Researcher: The target is a response regulatory domain-containing protein from Verrucomicrobiota: MKRKSHILAVDDEPIIGESIAFLLEAPHRKVVVASDGQQALALAAKEKFDIVITDHRMPRSGGLELVKKLRQRNYNGKIVILSAYLSPENIGTYEELAVDEVVGKPFDSTELRDIIADLEEEIDEAI

The starting nanobody, numbered sequentially along its chain, is: QVQLQESGGGVVGPGGSLRLACAFSGRISTISTMAWFRQTPGEERDFVAAIRSVFGYTSYGDFVEGRFTITRDNAKNTVNLQMNFLKPEDTADYYCAATKRISSPLNPDYWGQGTQVTVSS

Folding the sequences together gives this model.
């Protein structure tokens, strides 16, 4: 990995956001945690993220709304959705929005680490 | 980084059954969808069936007509295709395939080497 990977983790439960940051901790990564979609959008406006990881269900405004707004604002990086359940319609909508992966909850540490590492390799190869 | 190996092909009479298996290994956590395709000589590969790793949703090609069932065994890292009521037109090379992303299973990233199914009349 030649460059630092910037990751935004979005989850309304602080313990889950902190757990994702701990799980992904590495010298080549900067992991920033947001507690809701509005905070995530504000952070994405100030900083370029390579990967956004967001929960699907969040109070007031869920992951789908966040992803739509990110794409509307020309976020062209990678997106990963965390969810206990998605309907086939939800999956189709995320696919249309160029979401890169959906991870089922609960997930183990190996599953998320492998997915993130694979996406980082794709980003590096494109450079 | 992902290897796919098919097994279970063979020769069967019309109306018969076969069970294909695909073992996958390597960086399997990154696999979003497992699929089966088939190909007759001189033709493009036809989509047979797919199963998503998350939530287990399945889809089938129209020609399947309810005769085939795709299943996944996470403990064994295998995907199976149960083929019932086989017809001579099901004769083909059957390929296991995998997709790394939440994209359409019609554009796989990895392919197996194939296993022959022959339905002789």
């Amino acid at each position: 990995m030649k460059r630092k990977s910037h990751i935004l983790a979005v989850d309304d439960e602080p313990i889950i956001g902190e757990s994702i940051a701990f799980l992904l901790e590495a010298p080549h990564r900067k992991v920033v945690v947001a507690s809701d979609g509005q905070q995530a959008l504000a952070l994405a406006a100030k900083e370029k993220f390579d990967i956004v990881i967001t929960d699907h269900r969040m109070p007031r405004s869920g992951g789908l709304e966040l992803v739509k707004k990110l794409r509307q604002r020309n976020y062209n990086g990678k997106i990963v959705i965390l969810s206990a359940y998605l309907s086939p319609e939800n999956i189709g909508t995320y696919e249309e929005l160029a979401v890169d992966e959906v991870v089922g909850k609960p997930f183990d540490s190996t599953e998320l680490r492998d997915i993130i590492a694979d996406l980082e390799e794709e980003i590096d190869e494109a450079i | 980084q992902v290897q796919l190996q098919e097994s279970g092909g063979g020769v069967v009479g019309p109306g018969g059954s076969l069970r294909l298996a695909c073992a996958f290994s390597g960086r399997i956590s990154t696999i979003s969808t497992m699929a089966w395709f088939r190909q007759t000589p001189g033709e493009e590969r036809d989509f047979v069936a797919a199963i998503r790793s998350v939530f287990g949703y399945t889809s089938y090609g129209d020609f399947v007509e309810g005769r085939f069932t795709i299943t996944r065994d996470n403990a064994k890292n295998t995907v199976n295709l149960q083929m019932n009521f086989l017809k001579p037109e099901d004769t083909a090379d059957y390929y296991c395939a995998a997709t790394k992303r939440i994209s359409s299973p019609l554009n796989p990233d990895y392919w197996g080497q194939g296993t022959q199914v022959t339905v002789s009349s």

All structures and binding effects here are computed predictions, not measurements.

What happens with K100->Y and S103->A in the binder's CDR3?

Modeller: Predicted affinity falls sharply, with no reliable pose. S103 only grazes the target's E95, but K100 forms salt bridges with helical D118 and E122, which neutral tyrosine cannot replace.

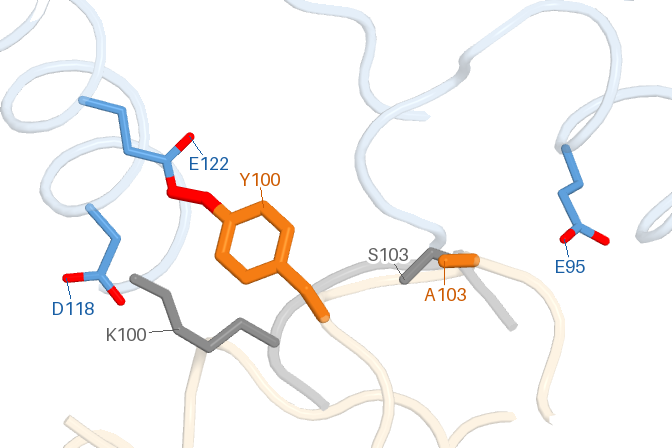
K100->Y and S103->A beside E95, D118 and E122, with old side chains gray, new ones orange and target residues blue. In every panel, a dashed line is a polar contact in that particular model; the discussion ignores those that don't recur across predictions.

Researcher: And R27->K in CDR1 with I102->K in CDR3?

Modeller: The modelled interface deteriorates badly, leaving the pose uncertain. R27 pairs with the target's E121, while I102 packs against its V99, E101 and V102 and hydrogen-bonds to D100, backbone to backbone. Lysine preserves the charge at 27 but may suit those valines poorly.

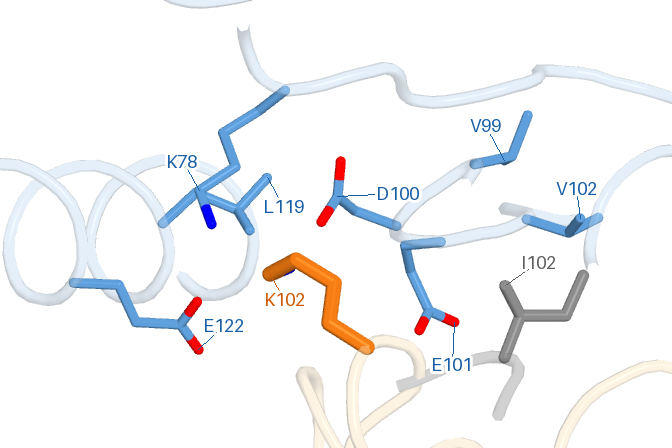
I102->K overlaid on the earlier pose, near target residues V99 to V102.

Researcher: What about F55->M and Y57->F in CDR2?

Modeller: They are predicted to weaken binding greatly, and no dependable pose emerges. F55 rests on the target's A84–L86 loop, where Y57 hydrogen-bonds to Y85 and the L86 backbone. Losing one ring and the other's hydroxyl could loosen that grip.

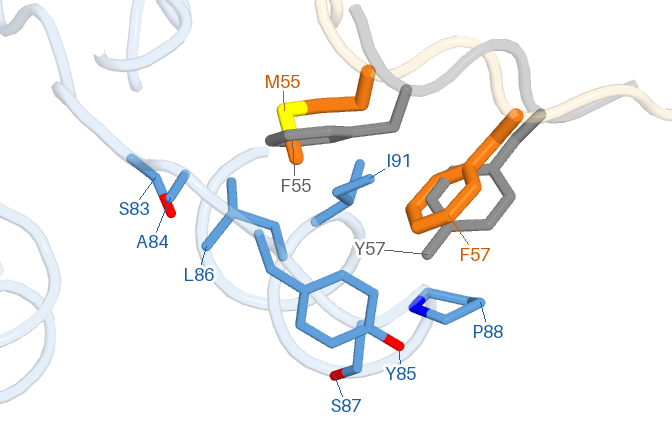
F55->M and Y57->F beside target residues S83 to P88.

Researcher: Suppose R52->H in CDR2 accompanies I102->K?

Modeller: Predicted affinity falls steeply, without a trustworthy pose. Histidine may not reach the target's I91 as R52 does, and lysine again replaces a hydrophobic contact residue.

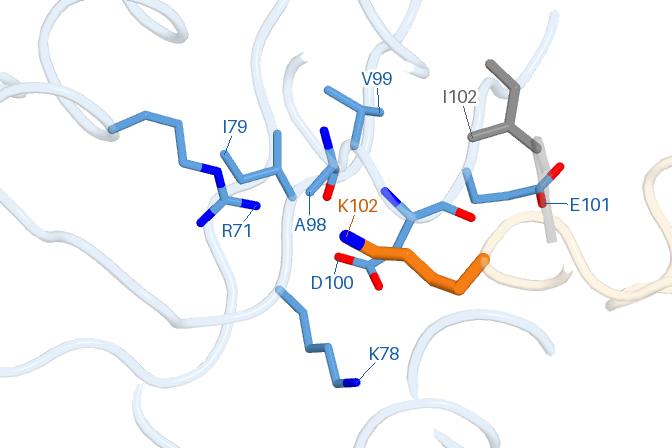
I102->K overlaid on the earlier pose, near target residues K78, V99 and D100.

Researcher: How does R52->Y fare with R101->D in CDR3?

Modeller: The modelled interface deteriorates severely, and its placement is unclear. Besides altering R52's contact with the target's I91, this reverses the charge facing its D118 and E122, plausibly turning two salt bridges into repulsion.

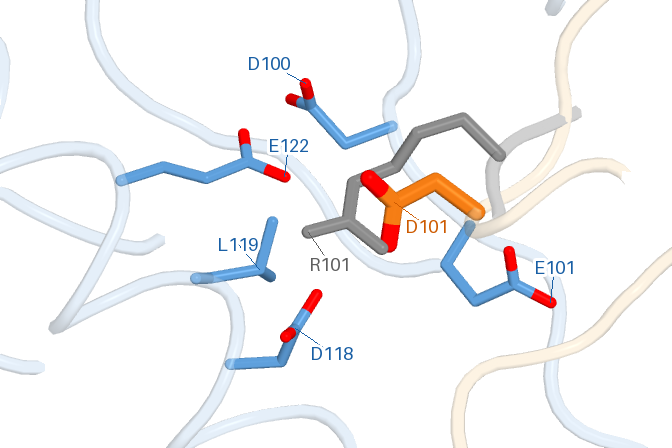
R101->D overlaid on the earlier pose, near target residues D118 and E122.

Researcher: What do S103->R and P105->G do in CDR3?

Modeller: Predicted affinity rises, making this candidate the running best. Where serine hardly touched, R103 packs on the target's A98 and D100, bonds backbone to backbone with V99, and forms salt bridges with D100 and E122, despite positive K78 nearby. Unlike proline, G105 makes a backbone hydrogen bond to E95, perhaps helped by its flexibility. These gains seem to outweigh the binder's lost K100 bridge to E122 and I102 contact with V99.

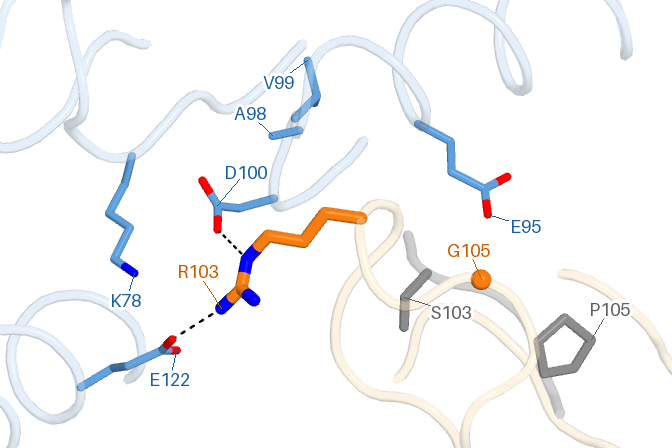
S103->R and P105->G among target residues E95, V99, D100 and E122.

Researcher: From that running best, what about Y57->F with R103->A?

Modeller: Binding is predicted to weaken sharply, with no convincing pose. Phenylalanine lacks Y57's hydrogen-bonding hydroxyl, and alanine cannot reproduce R103's salt bridges. Either could be responsible.

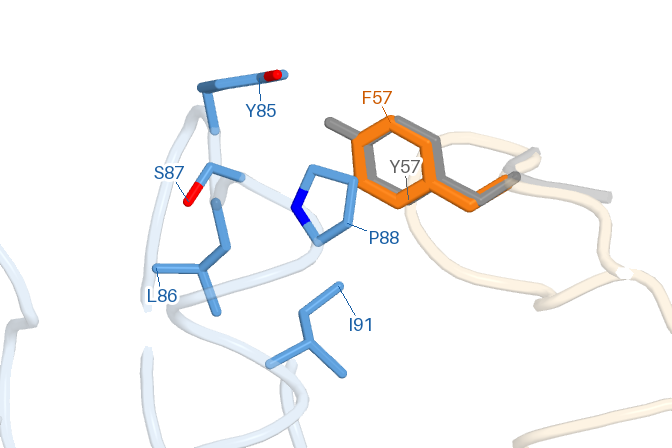
Y57->F beside target residues Y85 to P88.

Researcher: And R52->K with R101->K?

Modeller: Predicted affinity falls a long way. K52 still touches the target's I91 but loses the E95 salt bridge that R52 now makes. K101 keeps D100 packing and the E122 bridge but gives up E101, D118 and L119, and the binder's G105 loses its hydrogen bond. Charge alone seems insufficient without arginine's reach and broad tip.

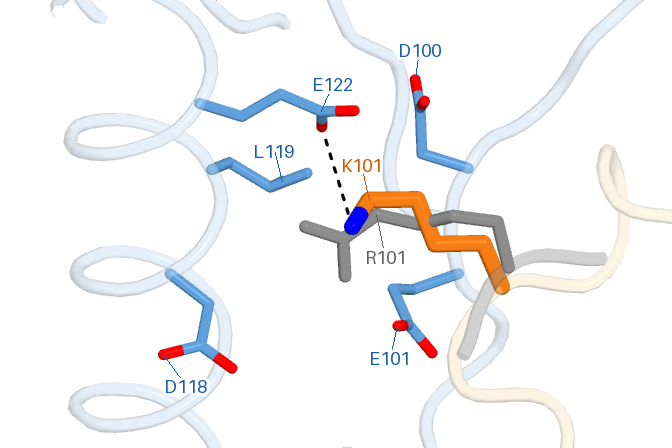
R101->K near target residues E101, D118 and E122.

Researcher: What follows from T30->L in CDR1 with R52->V?

Modeller: The modelled interface deteriorates, though not drastically. L30 adds the target's D114 and I115 to threonine's contact with D118, but short, neutral V52 loses both I91 and E95. The extra packing apparently cannot compensate.

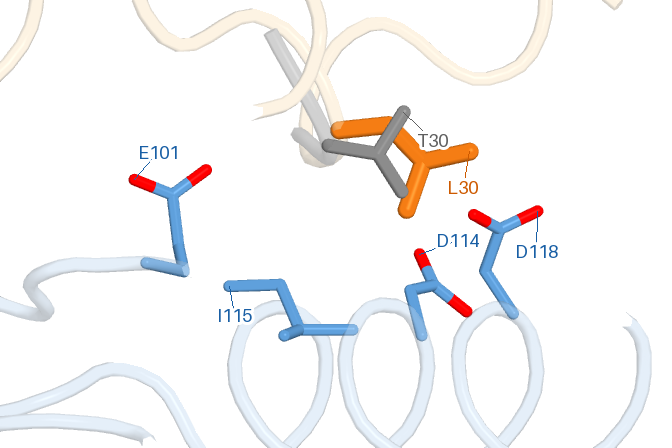
T30->L beside target residues D114, I115 and D118.

Researcher: How about Y57->H with S104->D in CDR3?

Modeller: This pair is predicted to strengthen binding and joins the running best. H57 keeps the hydrogen bond to the target's L86 backbone and packs on Y85, S87 and P88. However, tyrosine's Y85 hydrogen bond goes, and binder positions 52 and 57 both lose I91. D104 merely brushes E95, where serine had no lasting contact. These contacts do not explain the gain.

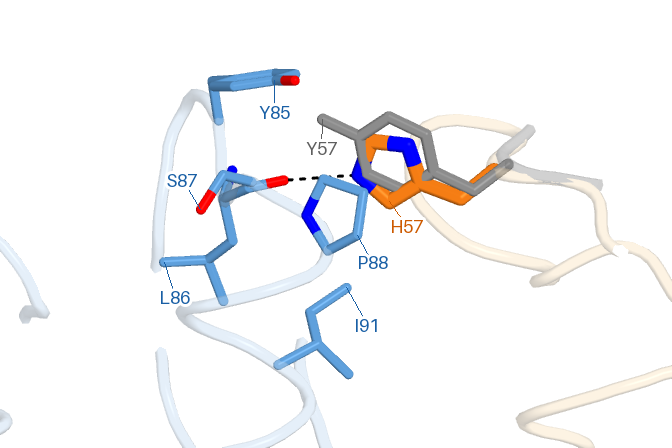
Y57->H beside target residues Y85, L86, S87 and P88.

Researcher: Building on that, what about S29->K in CDR1 with K100->N?

Modeller: Predicted affinity falls markedly. K29 trades serine's hydrogen bond to the target's D114 for a salt bridge and loses E111. Neutral N100 loses the D118 bridge, while the binder's R101 lets go of E101. The new bridge seemingly cannot repay those losses.

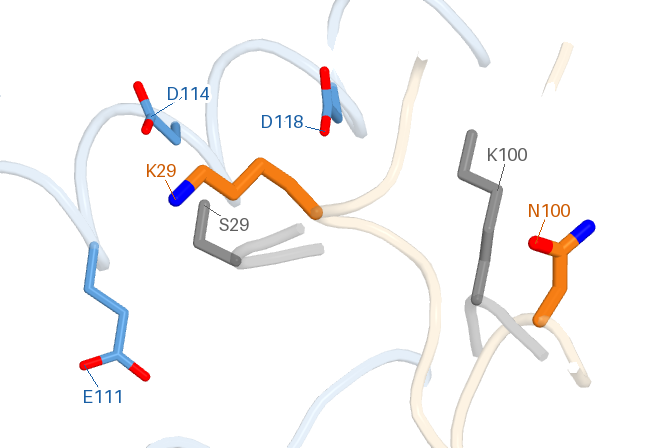
S29->K and K100->N near target residues E111, D114 and D118.

Researcher: And V54->I in CDR2 with I102->V?

Modeller: Predicted affinity is essentially unchanged, so neither swap is kept. I54 extends its packing from the target's V102 to V103 and G104. The smaller valine at binder position 102 keeps its backbone bond to D100 but loses the target's I91 and V102, and S29 also loses its contacts. Gains and losses may cancel.

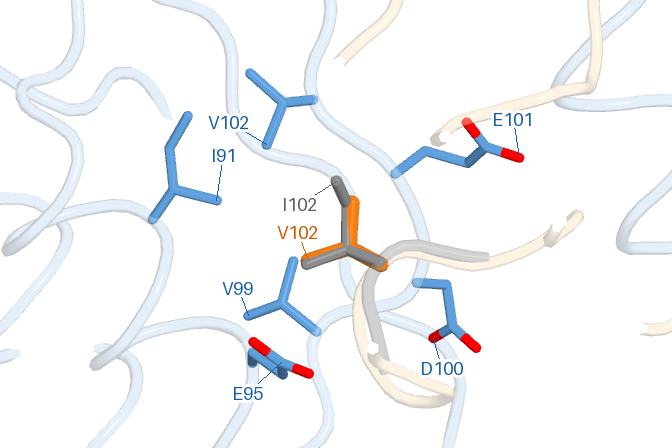
I102->V near target residues I91, E95, D100 and V102.

Researcher: What does S29->F do alongside F55->M?

Modeller: The modelled interface deteriorates greatly. F29 touches the target's D114 but loses serine's hydrogen bond and its E111 contact. M55 covers only A84 and Y85, whereas phenylalanine spanned S83 to L86, suggesting that a broad ring fits this surface better.

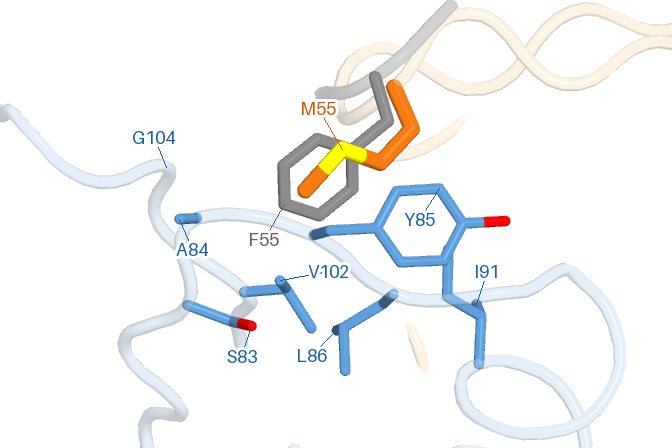
F55->M beside target residues S83 to L86.

Researcher: What about R52->S with G105->L?

Modeller: They are predicted to weaken binding substantially. Neither new residue holds a contact, so the target's E95 loses both R52's salt bridge and G105's backbone hydrogen bond. Serine is short and neutral, and leucine may restrict the loop's shape.

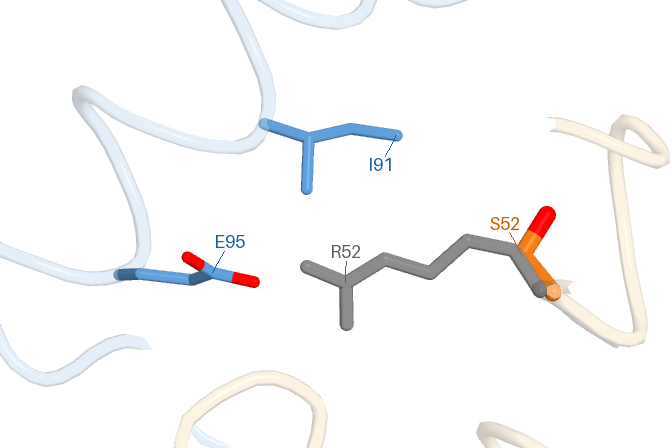
R52->S near target residues I91 and E95.

Researcher: And R103->P with D104->Y?

Modeller: Predicted affinity falls heavily, and the pose is unresolved. Proline has neither R103's charge for the target's D100 nor a backbone NH, which could disturb the pairing with V99. Tyrosine adds bulk where D104 only skims E95.

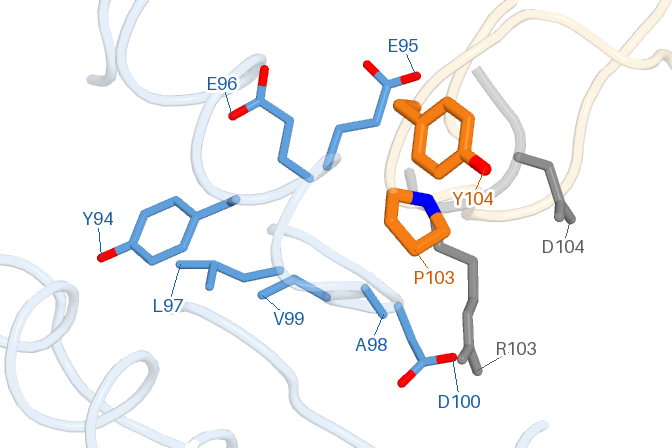
R103->P and D104->Y overlaid on the earlier pose, near target residues E95 to D100.

Researcher: How about R103->A with G105->L?

Modeller: The modelled interface deteriorates sharply. A103 just grazes the target's E95, giving up arginine's contacts with A98, V99 and D100, while L105 loses glycine's hydrogen bond. The binder's I102 also sheds packing on I91 and D100, so CDR3 probably sits less snugly.

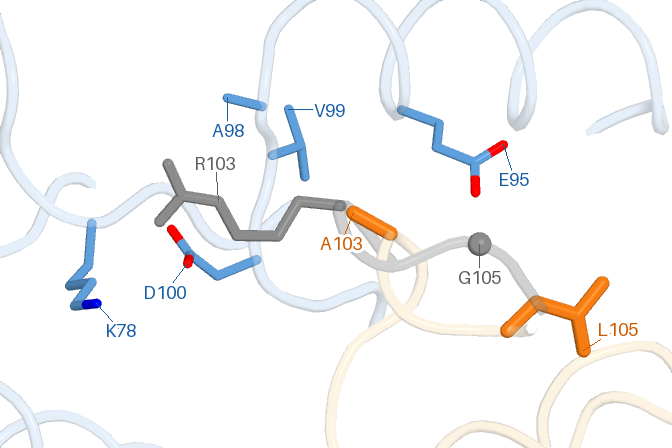
R103->A and G105->L near target residues E95, A98, V99 and D100.

Researcher: Which design comes out best overall?

Modeller: The one carrying Y57->H, S103->R, S104->D and P105->G. Its predicted affinity is far above the start's, with moderate confidence in the interface. Its sequence is: QVQLQESGGGVVGPGGSLRLACAFSGRISTISTMAWFRQTPGEERDFVAAIRSVFGHTSYGDFVEGRFTITRDNAKNTVNLQMNFLKPEDTADYYCAATKRIRDGLNPDYWGQGTQVTVSS

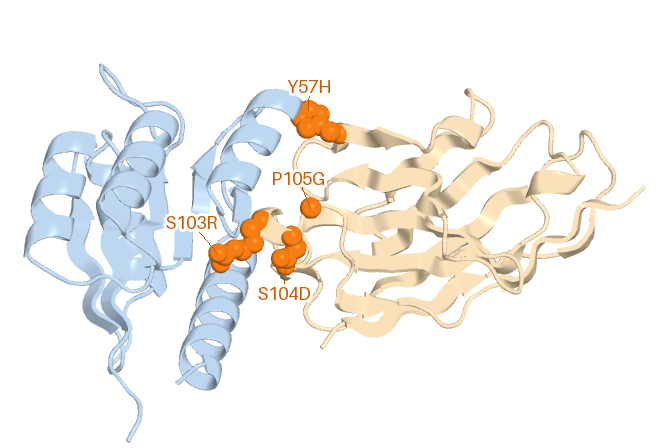
The final complex, with the target pale blue, the binder pale orange and side chains that differ from the start as orange spheres.

Researcher: What does this target want from a binder?

Modeller: The predictions favor positive side chains facing its acidic surface: the binder's R27, K100 and R101 toward the D118–E122 helix, R103 at D100, and R52 at E95. They also favor hydrophobic residues at binder positions 54 and 102 near the target's V102, and aromatic F55 with a hydrogen-bonding ring at 57 along its S83–P88 stretch. Small S29 and G105 supply hydrogen bonds to D114 and E95.

They disfavor removing those charges, substituting lysine at 52, 101 or 102, adding bulk at 29 or 105, and putting proline at 103. Because every swap comes paired, these single-position preferences remain inferences.